Q: The target is HPr, the phosphocarrier protein of the bacterial phosphotransferase system. Its sequence is: MPMIKTTITISNRLGLHARPSAKLSKLAGSFPCDVFISNRNGRRINAKSIMGVMMLAAGVGSELEIETSGEREQEAMDALRALIDDKFGEGG

The starting binder is a nanobody, numbered sequentially rather than by an antibody scheme: QLQLVESGGGLVQAGGSMRLSCAASGTIPELVMGWHRQAPGKQRELVAKILVVIEWYDDSVKGRFTISRDNTKNTVYLQMNSLKVEDTAVYYCAAQLTARTPKDYWGQGTQVTVSS

Backbone model:
């Protein structure tokens, strides 16, 4: 399968404000594969763009679908989940 | 099995610098590598970690320590500048391979002693 999809929940208290959005886009950008994120409203964005990530307007408890496709797609998914599970390093 | 080997520790005067290295002997993980330290009489604490390109630092070392990773050498570094006596501790390298493999791997530790 050349594509991986998984659903995750934003768990940091402040959601995808500028700092976590920058971390997410930087991490996604470090992989050669495509990385897309969709919210429940049908907005699908390129996760390598901080502007795109911020447009998701995802607060705590938001469910997002992450899609990785291409070279090292599983590694990218694992890393993105690890960052989100760590609450982007925000402690809460 | 992944083995982690620390090097670079020793004795240094306050204000000095030291670089710790952690070489992995197996398949390099794409997830989290980091450094912990344990000072005499204290609990082991996370000092710095790196998730691919995302770095995290404890507030006590922010601005003085830099973690970096060289995937071509399966090695993680901790550059320690402006060292203080309170940085004296045994420093441990650690790795978490992936969320799919929730094993933590630890090195044996290297002593860093900062003299005034």
């Amino acid at each position: 399968m050349p594509m991986i999809k998984t659903t995750i929940t934003i768990s940091n208290r402040l959601g995808l404000h500028a700092r976590p959005s920058a971390k997410l886009s930087k991490l996604a950008g470090s992989f050669p594969c495509d990385v897309f994120i969709s919210n429940r409203n049908g907005r699908r964005i390129n996760a390598k763009s901080i502007m795109g990530v911020m447009m998701l307007a995802a607060g705590v408890g938001s469910e997002l679908e992450i899609e990785t496709s291409g070279e090292r797609e599983q590694e990218a998914m694992d890393a993105l989940r690890a960052l989100i599970d760590d609450k982007f390093g925000e402690g809460g | 099995q992944l083995q982690l080997v620390e090097s670079g520790g020793g004795l240094v005067q306050a204000g000095g610098s030291m670089r710790l290295s952690c070489a992995a002997s197996g398949t390099i993980p794409e997830l989290v590598m980091g450094w912990h330290r344990q000072a005499p009489g204290k609990q082991r604490e996370l000092v710095a970690k790196i998730l691919v390109v995302i770095e995290w630092y404890d507030d006590s070392v922010k601005g003085r320590f830099t973690i970096s990773r060289d995937n071509t050498k399966n090695t993680v570094y901790l550059q320690m500048n402006s060292l203080k006596v309170e940085d004296t501790a045994v420093y441990y390298c650690a790795a978490q391979l992936t969320a799919r493999t929730p094993k933590d791997y630890w090195g044996q530790g290297t002593q860093v002693t900062v003299s005034s």

Where does it sit on the target?

A: On a mostly helical surface, formed by target residues from K23 to F31 and from E75 to G89. All structures and outcomes here are a model's predictions, plausible but unconfirmed by measurement.

The binder's CDR2 supplies most of the contacts. Its L51 rests against target A79, A82 and L83, its V52 against target L27 and F31, its V53 against target K26 and S30, and its I54 against target K23, K26 and L27. Binder K49 forms a salt bridge with target D86. In CDR1, L31 meets target D78 and A79, while E30 lies beside the similarly charged target E75. This is our first working design, meaning the best so far.

Q: I need a binder at least as good as that. Does the variant with I54E and T98R clear the bar?

A: No, it is predicted to fall far short. Binder T98, in CDR3, only grazes target D78, whereas I54 lies against a leucine and two lysines of the target. The variant cannot be placed reliably, so its contacts are unknown. Glutamate might seem suited to lysines, but their long hydrocarbon stems and the neighboring leucine probably favor a nonpolar partner. T98R may share the blame.

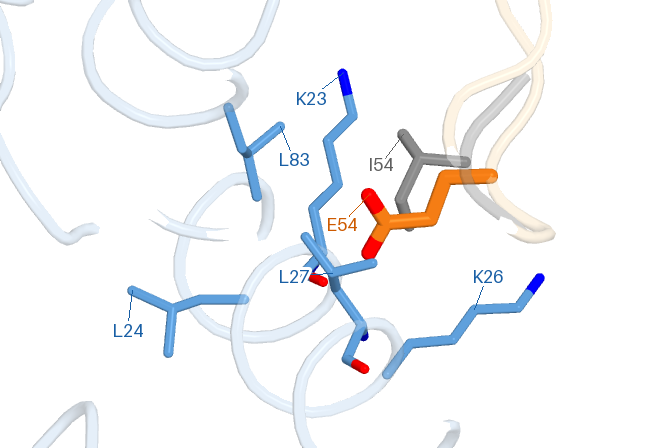
Binder I54E overlaid on the working design's pose, with the old side chain gray, the new one orange, and target residues including K23, K26 and L27 blue. The close-ups each come from a single predicted structure, whose polar contacts are dashed; only those that persist from model to model count as bonds in the text.

Q: Can K49S with I54R be regarded as beneficial for engaging the target?

A: No, the pair is predicted to be very detrimental, and leaves no dependable pose. Serine cannot keep the salt bridge from binder K49 to target D86, and arginine at binder position 54 would bring positive charge toward target K23 and K26. Either could be costly.

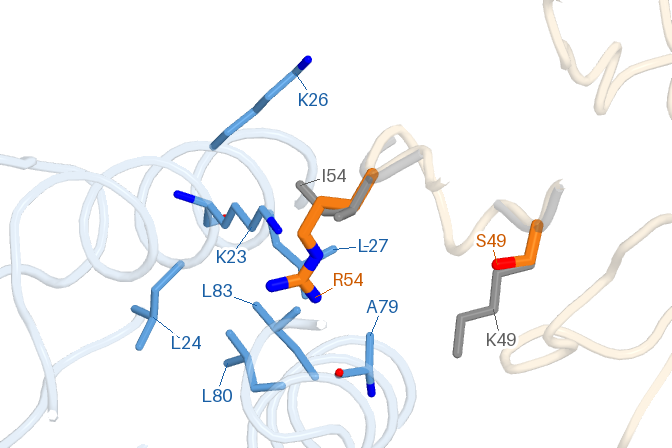
Binder I54R and K49S overlaid on the working design's pose, near target K23, K26, L27 and L83.

Q: Is R100I likely to hurt the interaction?

A: Yes, it is expected to hurt. Binder R100, in CDR3, only brushes target Q74 and D78, yet with isoleucine the binder's placement becomes uncertain. A loose attraction to that aspartate may be lost, but such light contacts do not really explain the result.

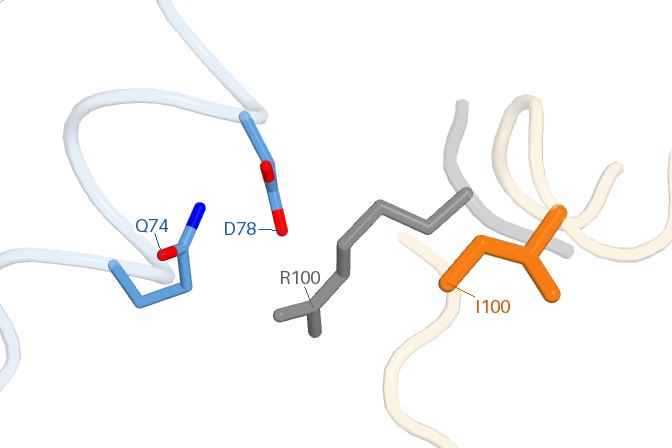
Binder R100I overlaid on the working design's pose, beside target Q74 and D78.

Q: Are E30M, K49S and R100L together expected to enhance or reduce affinity?

A: They are expected to reduce it greatly, and no clear binding arrangement emerges. Methionine would relieve the repulsion between binder E30 and target E75, but the variant also gives up the bridge to target D86 and the arginine near target D78. Those losses plausibly outweigh any relief.

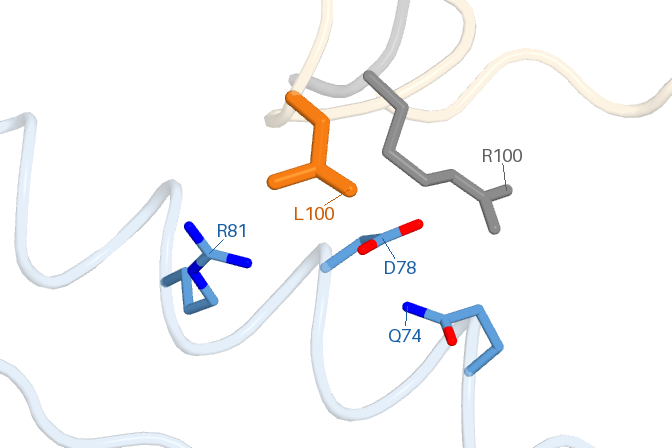
Binder R100L with target Q74, D78 and R81.

Q: Would the I54L variant bind better or worse than the working design?

A: Neither; predicted binding is about the same. Leucine keeps isoleucine's contacts with target K23, K26 and L27 and also reaches target L83. The position seems to tolerate a different shape when size and nonpolar character are preserved. With no gain, the working design keeps I54.

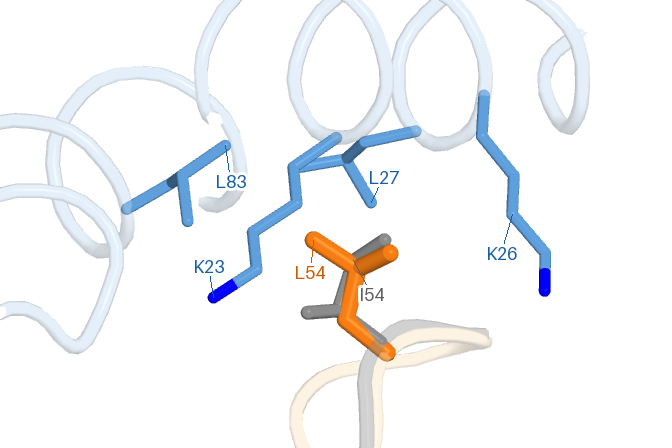
Binder I54L with target K23, K26, L27 and L83.

Q: Does V53A with I54R at least match the working design?

A: No, it is predicted to fall well below it, with no trustworthy placement. Alanine offers less surface than valine to target K26 and S30, and arginine would again put a positive charge near the target's lysines. Both variants containing I54R fare badly, though neither isolates it.

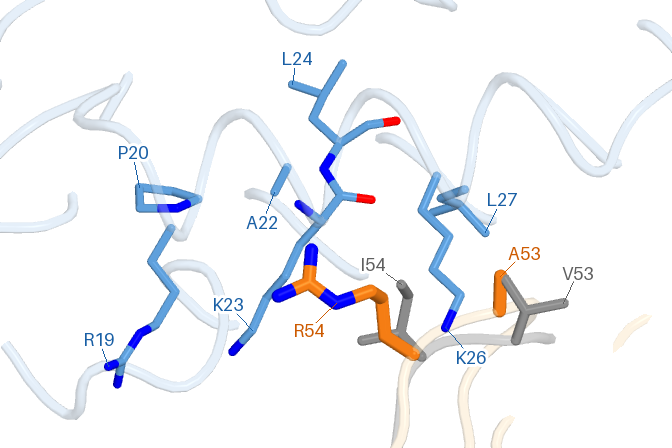
Binder I54R and V53A overlaid on the working design's pose, near target K23, K26 and L27.

Q: Can W56F be considered beneficial?

A: Yes, it is predicted to be beneficial. Binder W56, in CDR2, makes only glancing contact with target G89, while phenylalanine settles against both G89 and K23 of the target. The smaller ring probably fits better between the target's helix and loop. F56 joins the working design.

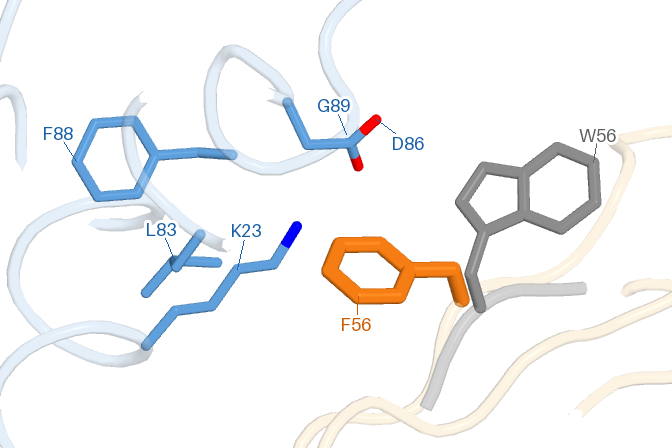
Binder W56F with target K23, L83, F88 and G89.

Q: Is L31G likely to harm the interaction?

A: Yes, the predicted interaction weakens. In the working design, binder L31 leans on target A79, and glycine holds no lasting contact. Binder E30 comes back against target E75, but bringing two acids together is unlikely to repay the lost nonpolar packing. L31 stays.

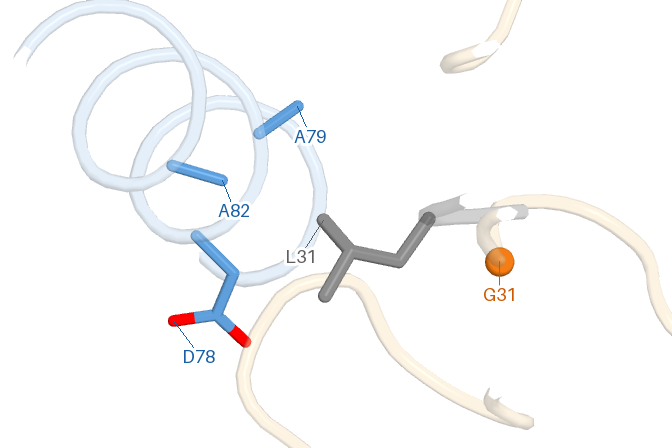
Binder L31G with target D78, A79 and A82.

Q: Should L51F, V53I and R100P together raise or lower affinity?

A: They are expected to lower it sharply, leaving the pose unresolved. Binder L51 now nestles against target L27, A82 and L83, and binder V53 against target K26, L27 and S30, so enlarging both may crowd the helices. Binder R100 has no persistent contact at this stage, although proline could reshape CDR3.

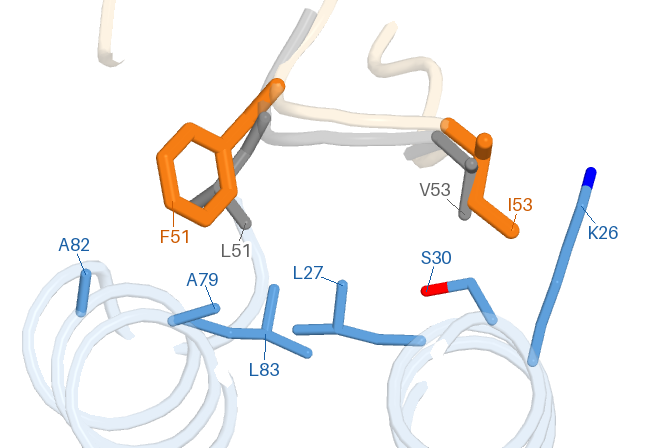
Binder L51F and V53I with target K26, L27, S30, A82 and L83.

Q: Would a variant with L51R and F56I bind better or worse?

A: Far worse, by prediction, and it has no convincing fit. Arginine would push a charge into the nonpolar patch of target L27, A82 and L83, while isoleucine removes the ring lying against target K23 and G89. Their separate costs are unknown.

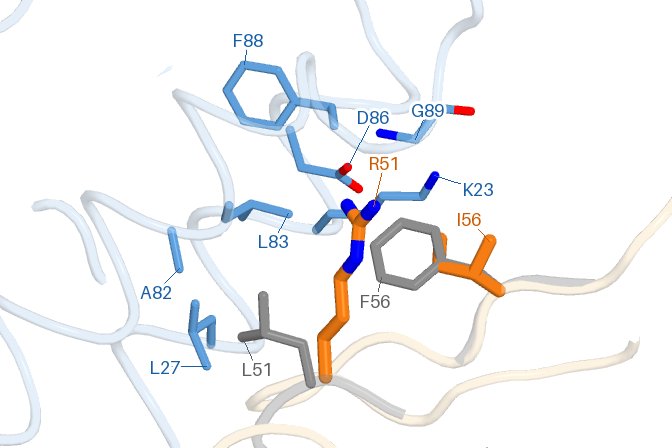
Binder L51R and F56I overlaid on the working design's pose, near target K23, L27, A82, L83 and G89.

Q: Does the combination of E30D, L31E and K49R hold its own against the working design?

A: No, it is predicted to fall far short, and its contacts cannot be assigned. Binder E30 has no stable contact to lose, but L31E replaces the leucine on target A79 with an acid, near the acidic target E75 and D78. K49R keeps the charge facing target D86, though perhaps not the geometry.

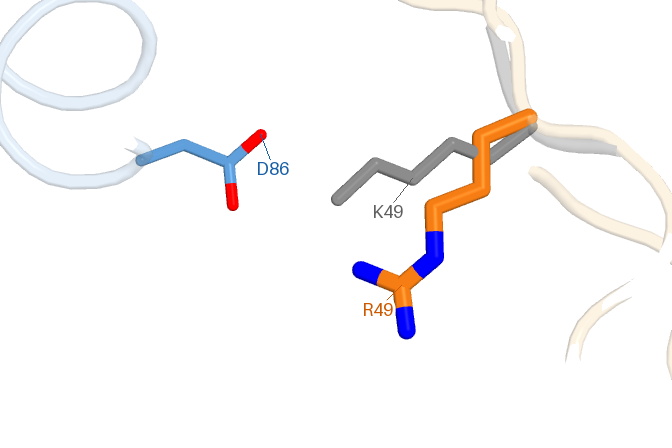
Binder K49R overlaid on the working design's pose, beside target D86.

Q: Is F56R beneficial for engaging the target?

A: No, it is modelled as detrimental. Arginine keeps the contact with target G89 and gains a salt bridge to target D86, but loses phenylalanine's packing against target K23. The ring's fit appears to be worth more than the new charge pair, perhaps because binder K49 already partners that aspartate.

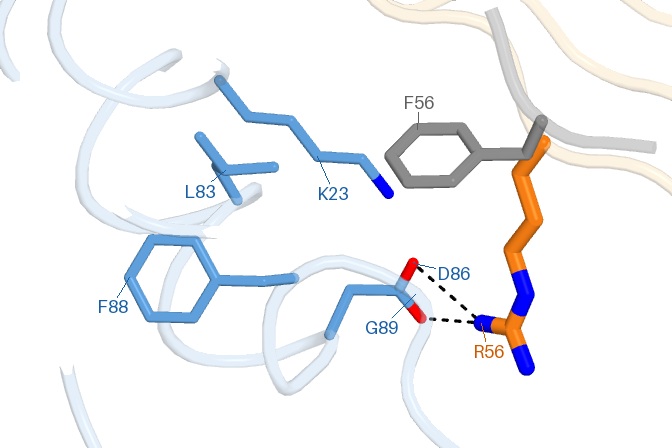
Binder F56R with target K23, D86, F88 and G89.

Q: Are E30Q and I54D likely to hurt?

A: Yes, they are predicted to hurt badly, and no reliable pose remains. Binder E30 has no regular partner beforehand, so suspicion falls on the short, charged aspartate replacing isoleucine against target K23, K26 and L27. Every variant with a charge at binder position 54 does poorly, although each carries a second substitution.

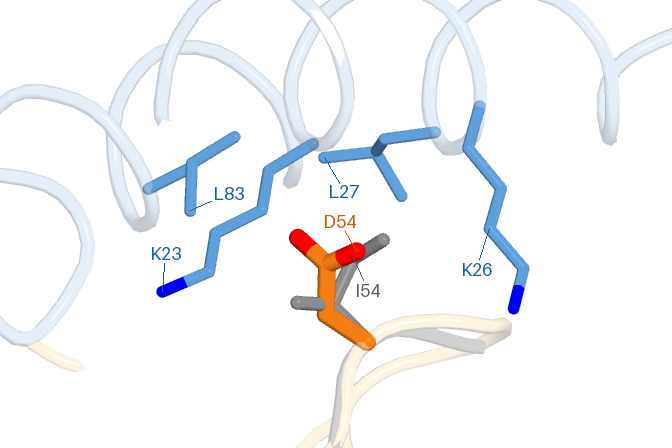
Binder I54D overlaid on the working design's pose, near target K23, K26, L27 and L83.

Q: Are E30K, L51I and D104L together expected to enhance or reduce affinity?

A: They are expected to enhance it. At binder position 51, isoleucine keeps target A82, gives up target L27 and L83, and picks up target D86. Binder A99, in CDR3, newly rests against target D78 and R81. Binder positions 30 and 104 make no sustained contact before or after, but both lose a negative charge, which may suit this acidic target helix. No single substitution can take the credit, and all three enter the working design.

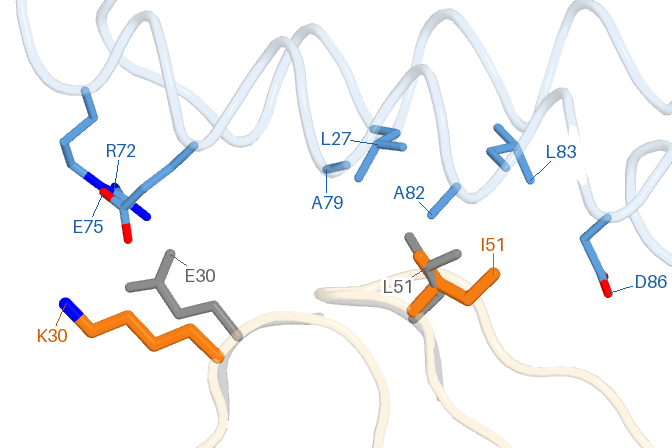
Binder L51I and E30K with target L27, E75, A82, L83 and D86.

Q: Would I51L with Q96R bind better or worse than that?

A: Better, according to the prediction. The restored leucine trades the contact with target D86 for target L27, A79 and L83, while keeping A82. Binder R96 just reaches target A82, where glutamine has no lasting contact. Meanwhile, binder L31 loses its contact with target D78, and binder A99 with target R81. Broader nonpolar packing may explain the gain, though the added positive charge could contribute. Both substitutions are carried forward.

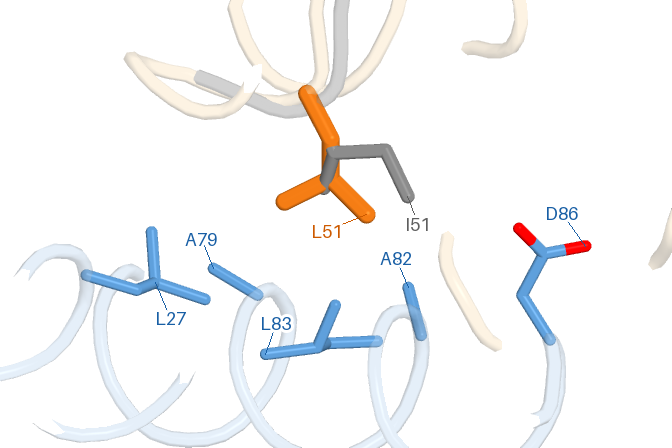
Binder I51L with target L27, A79, A82, L83 and D86.

Q: Is the variant with V32I and P102D at least as good as the working design?

A: No, it is predicted to fall short. Neither binder position consistently touches the target before or after, so the contacts offer no explanation. Altered loop shape or the added negative charge might be responsible.

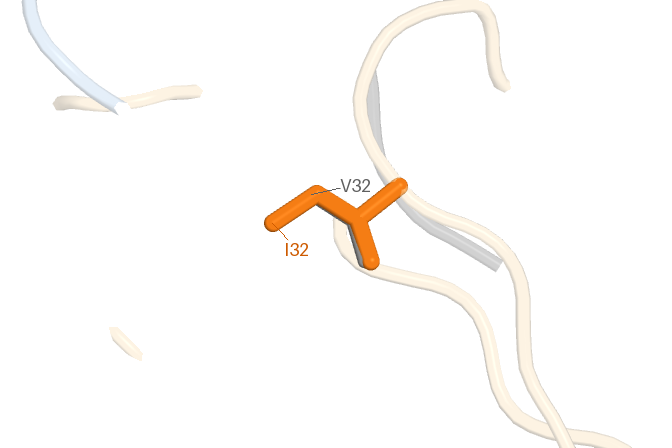
Binder V32I, with no target residue close enough to be drawn.

Q: Can L51F with V53N be regarded as beneficial?

A: No, the pair is predicted to be strongly detrimental. Phenylalanine retains target A79, A82 and L83 but loses target L27. Asparagine stays against target K26 and hydrogen-bonds to its backbone, yet loses target L27 and S30. Both binder positions thus let go of the same leucine, and the hydrogen bond apparently cannot compensate. Neither substitution is kept.

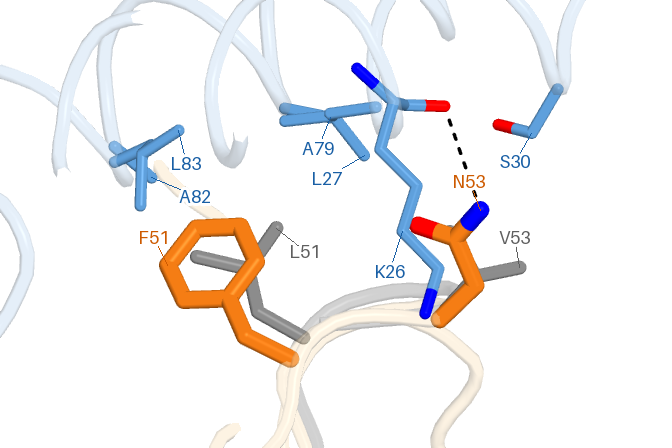
Binder L51F and V53N with target K26, L27, S30, A79, A82 and L83.

Q: Which design is best overall?

A: The one that differs from the start by E30K, W56F, Q96R and D104L: QLQLVESGGGLVQAGGSMRLSCAASGTIPKLVMGWHRQAPGKQRELVAKILVVIEFYDDSVKGRFTISRDNTKNTVYLQMNSLKVEDTAVYYCAARLTARTPKLYWGQGTQVTVSS

It is predicted to bind far better than the start, and its interface is modelled with confidence. In this complex, binder K30 forms a salt bridge with target E75, and binder F56 lies against target L83, F88 and G89.

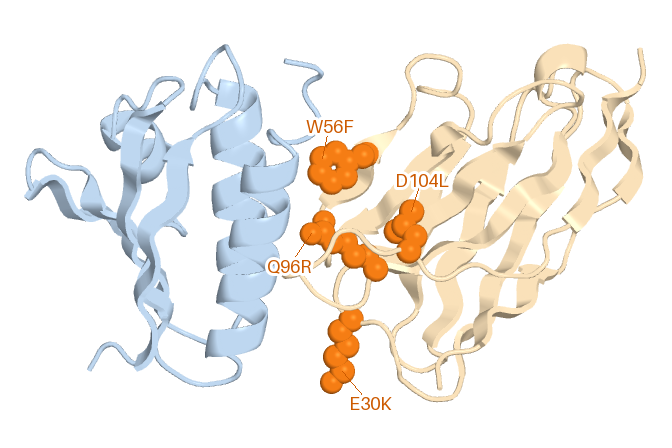
The whole final complex, with the target pale blue, the binder pale orange, and the side chains that differ from the start as orange spheres.

Q: What does this target want from a binder?

A: The predictions favor a nonpolar CDR2 covering target L27 and its surroundings. On the binder, that means leucine at 51, valines at 52 and 53, isoleucine or leucine at 54, and phenylalanine rather than tryptophan or arginine at 56. The case for V52 rests on its contacts alone. Binder L31 extends the packing to target A79 and A82, and binder A99 meets target D78.

Around that core, they favor positive partners for the target's acids, with binder K49 facing target D86 and binder K30 facing target E75. Binder R100 is preferred over isoleucine despite its sparse contacts, while R96 and L104 are supported only in combination with other substitutions.

They disfavor stripping the side chain from binder position 31 and, judging from combined substitutions, a charge at 54, a charge or aromatic ring at 51, and serine at 49. Avoid trading nonpolar packing for a new salt bridge or hydrogen bond, since the variants that do so at binder positions 56 and 53 are both predicted to bind less well.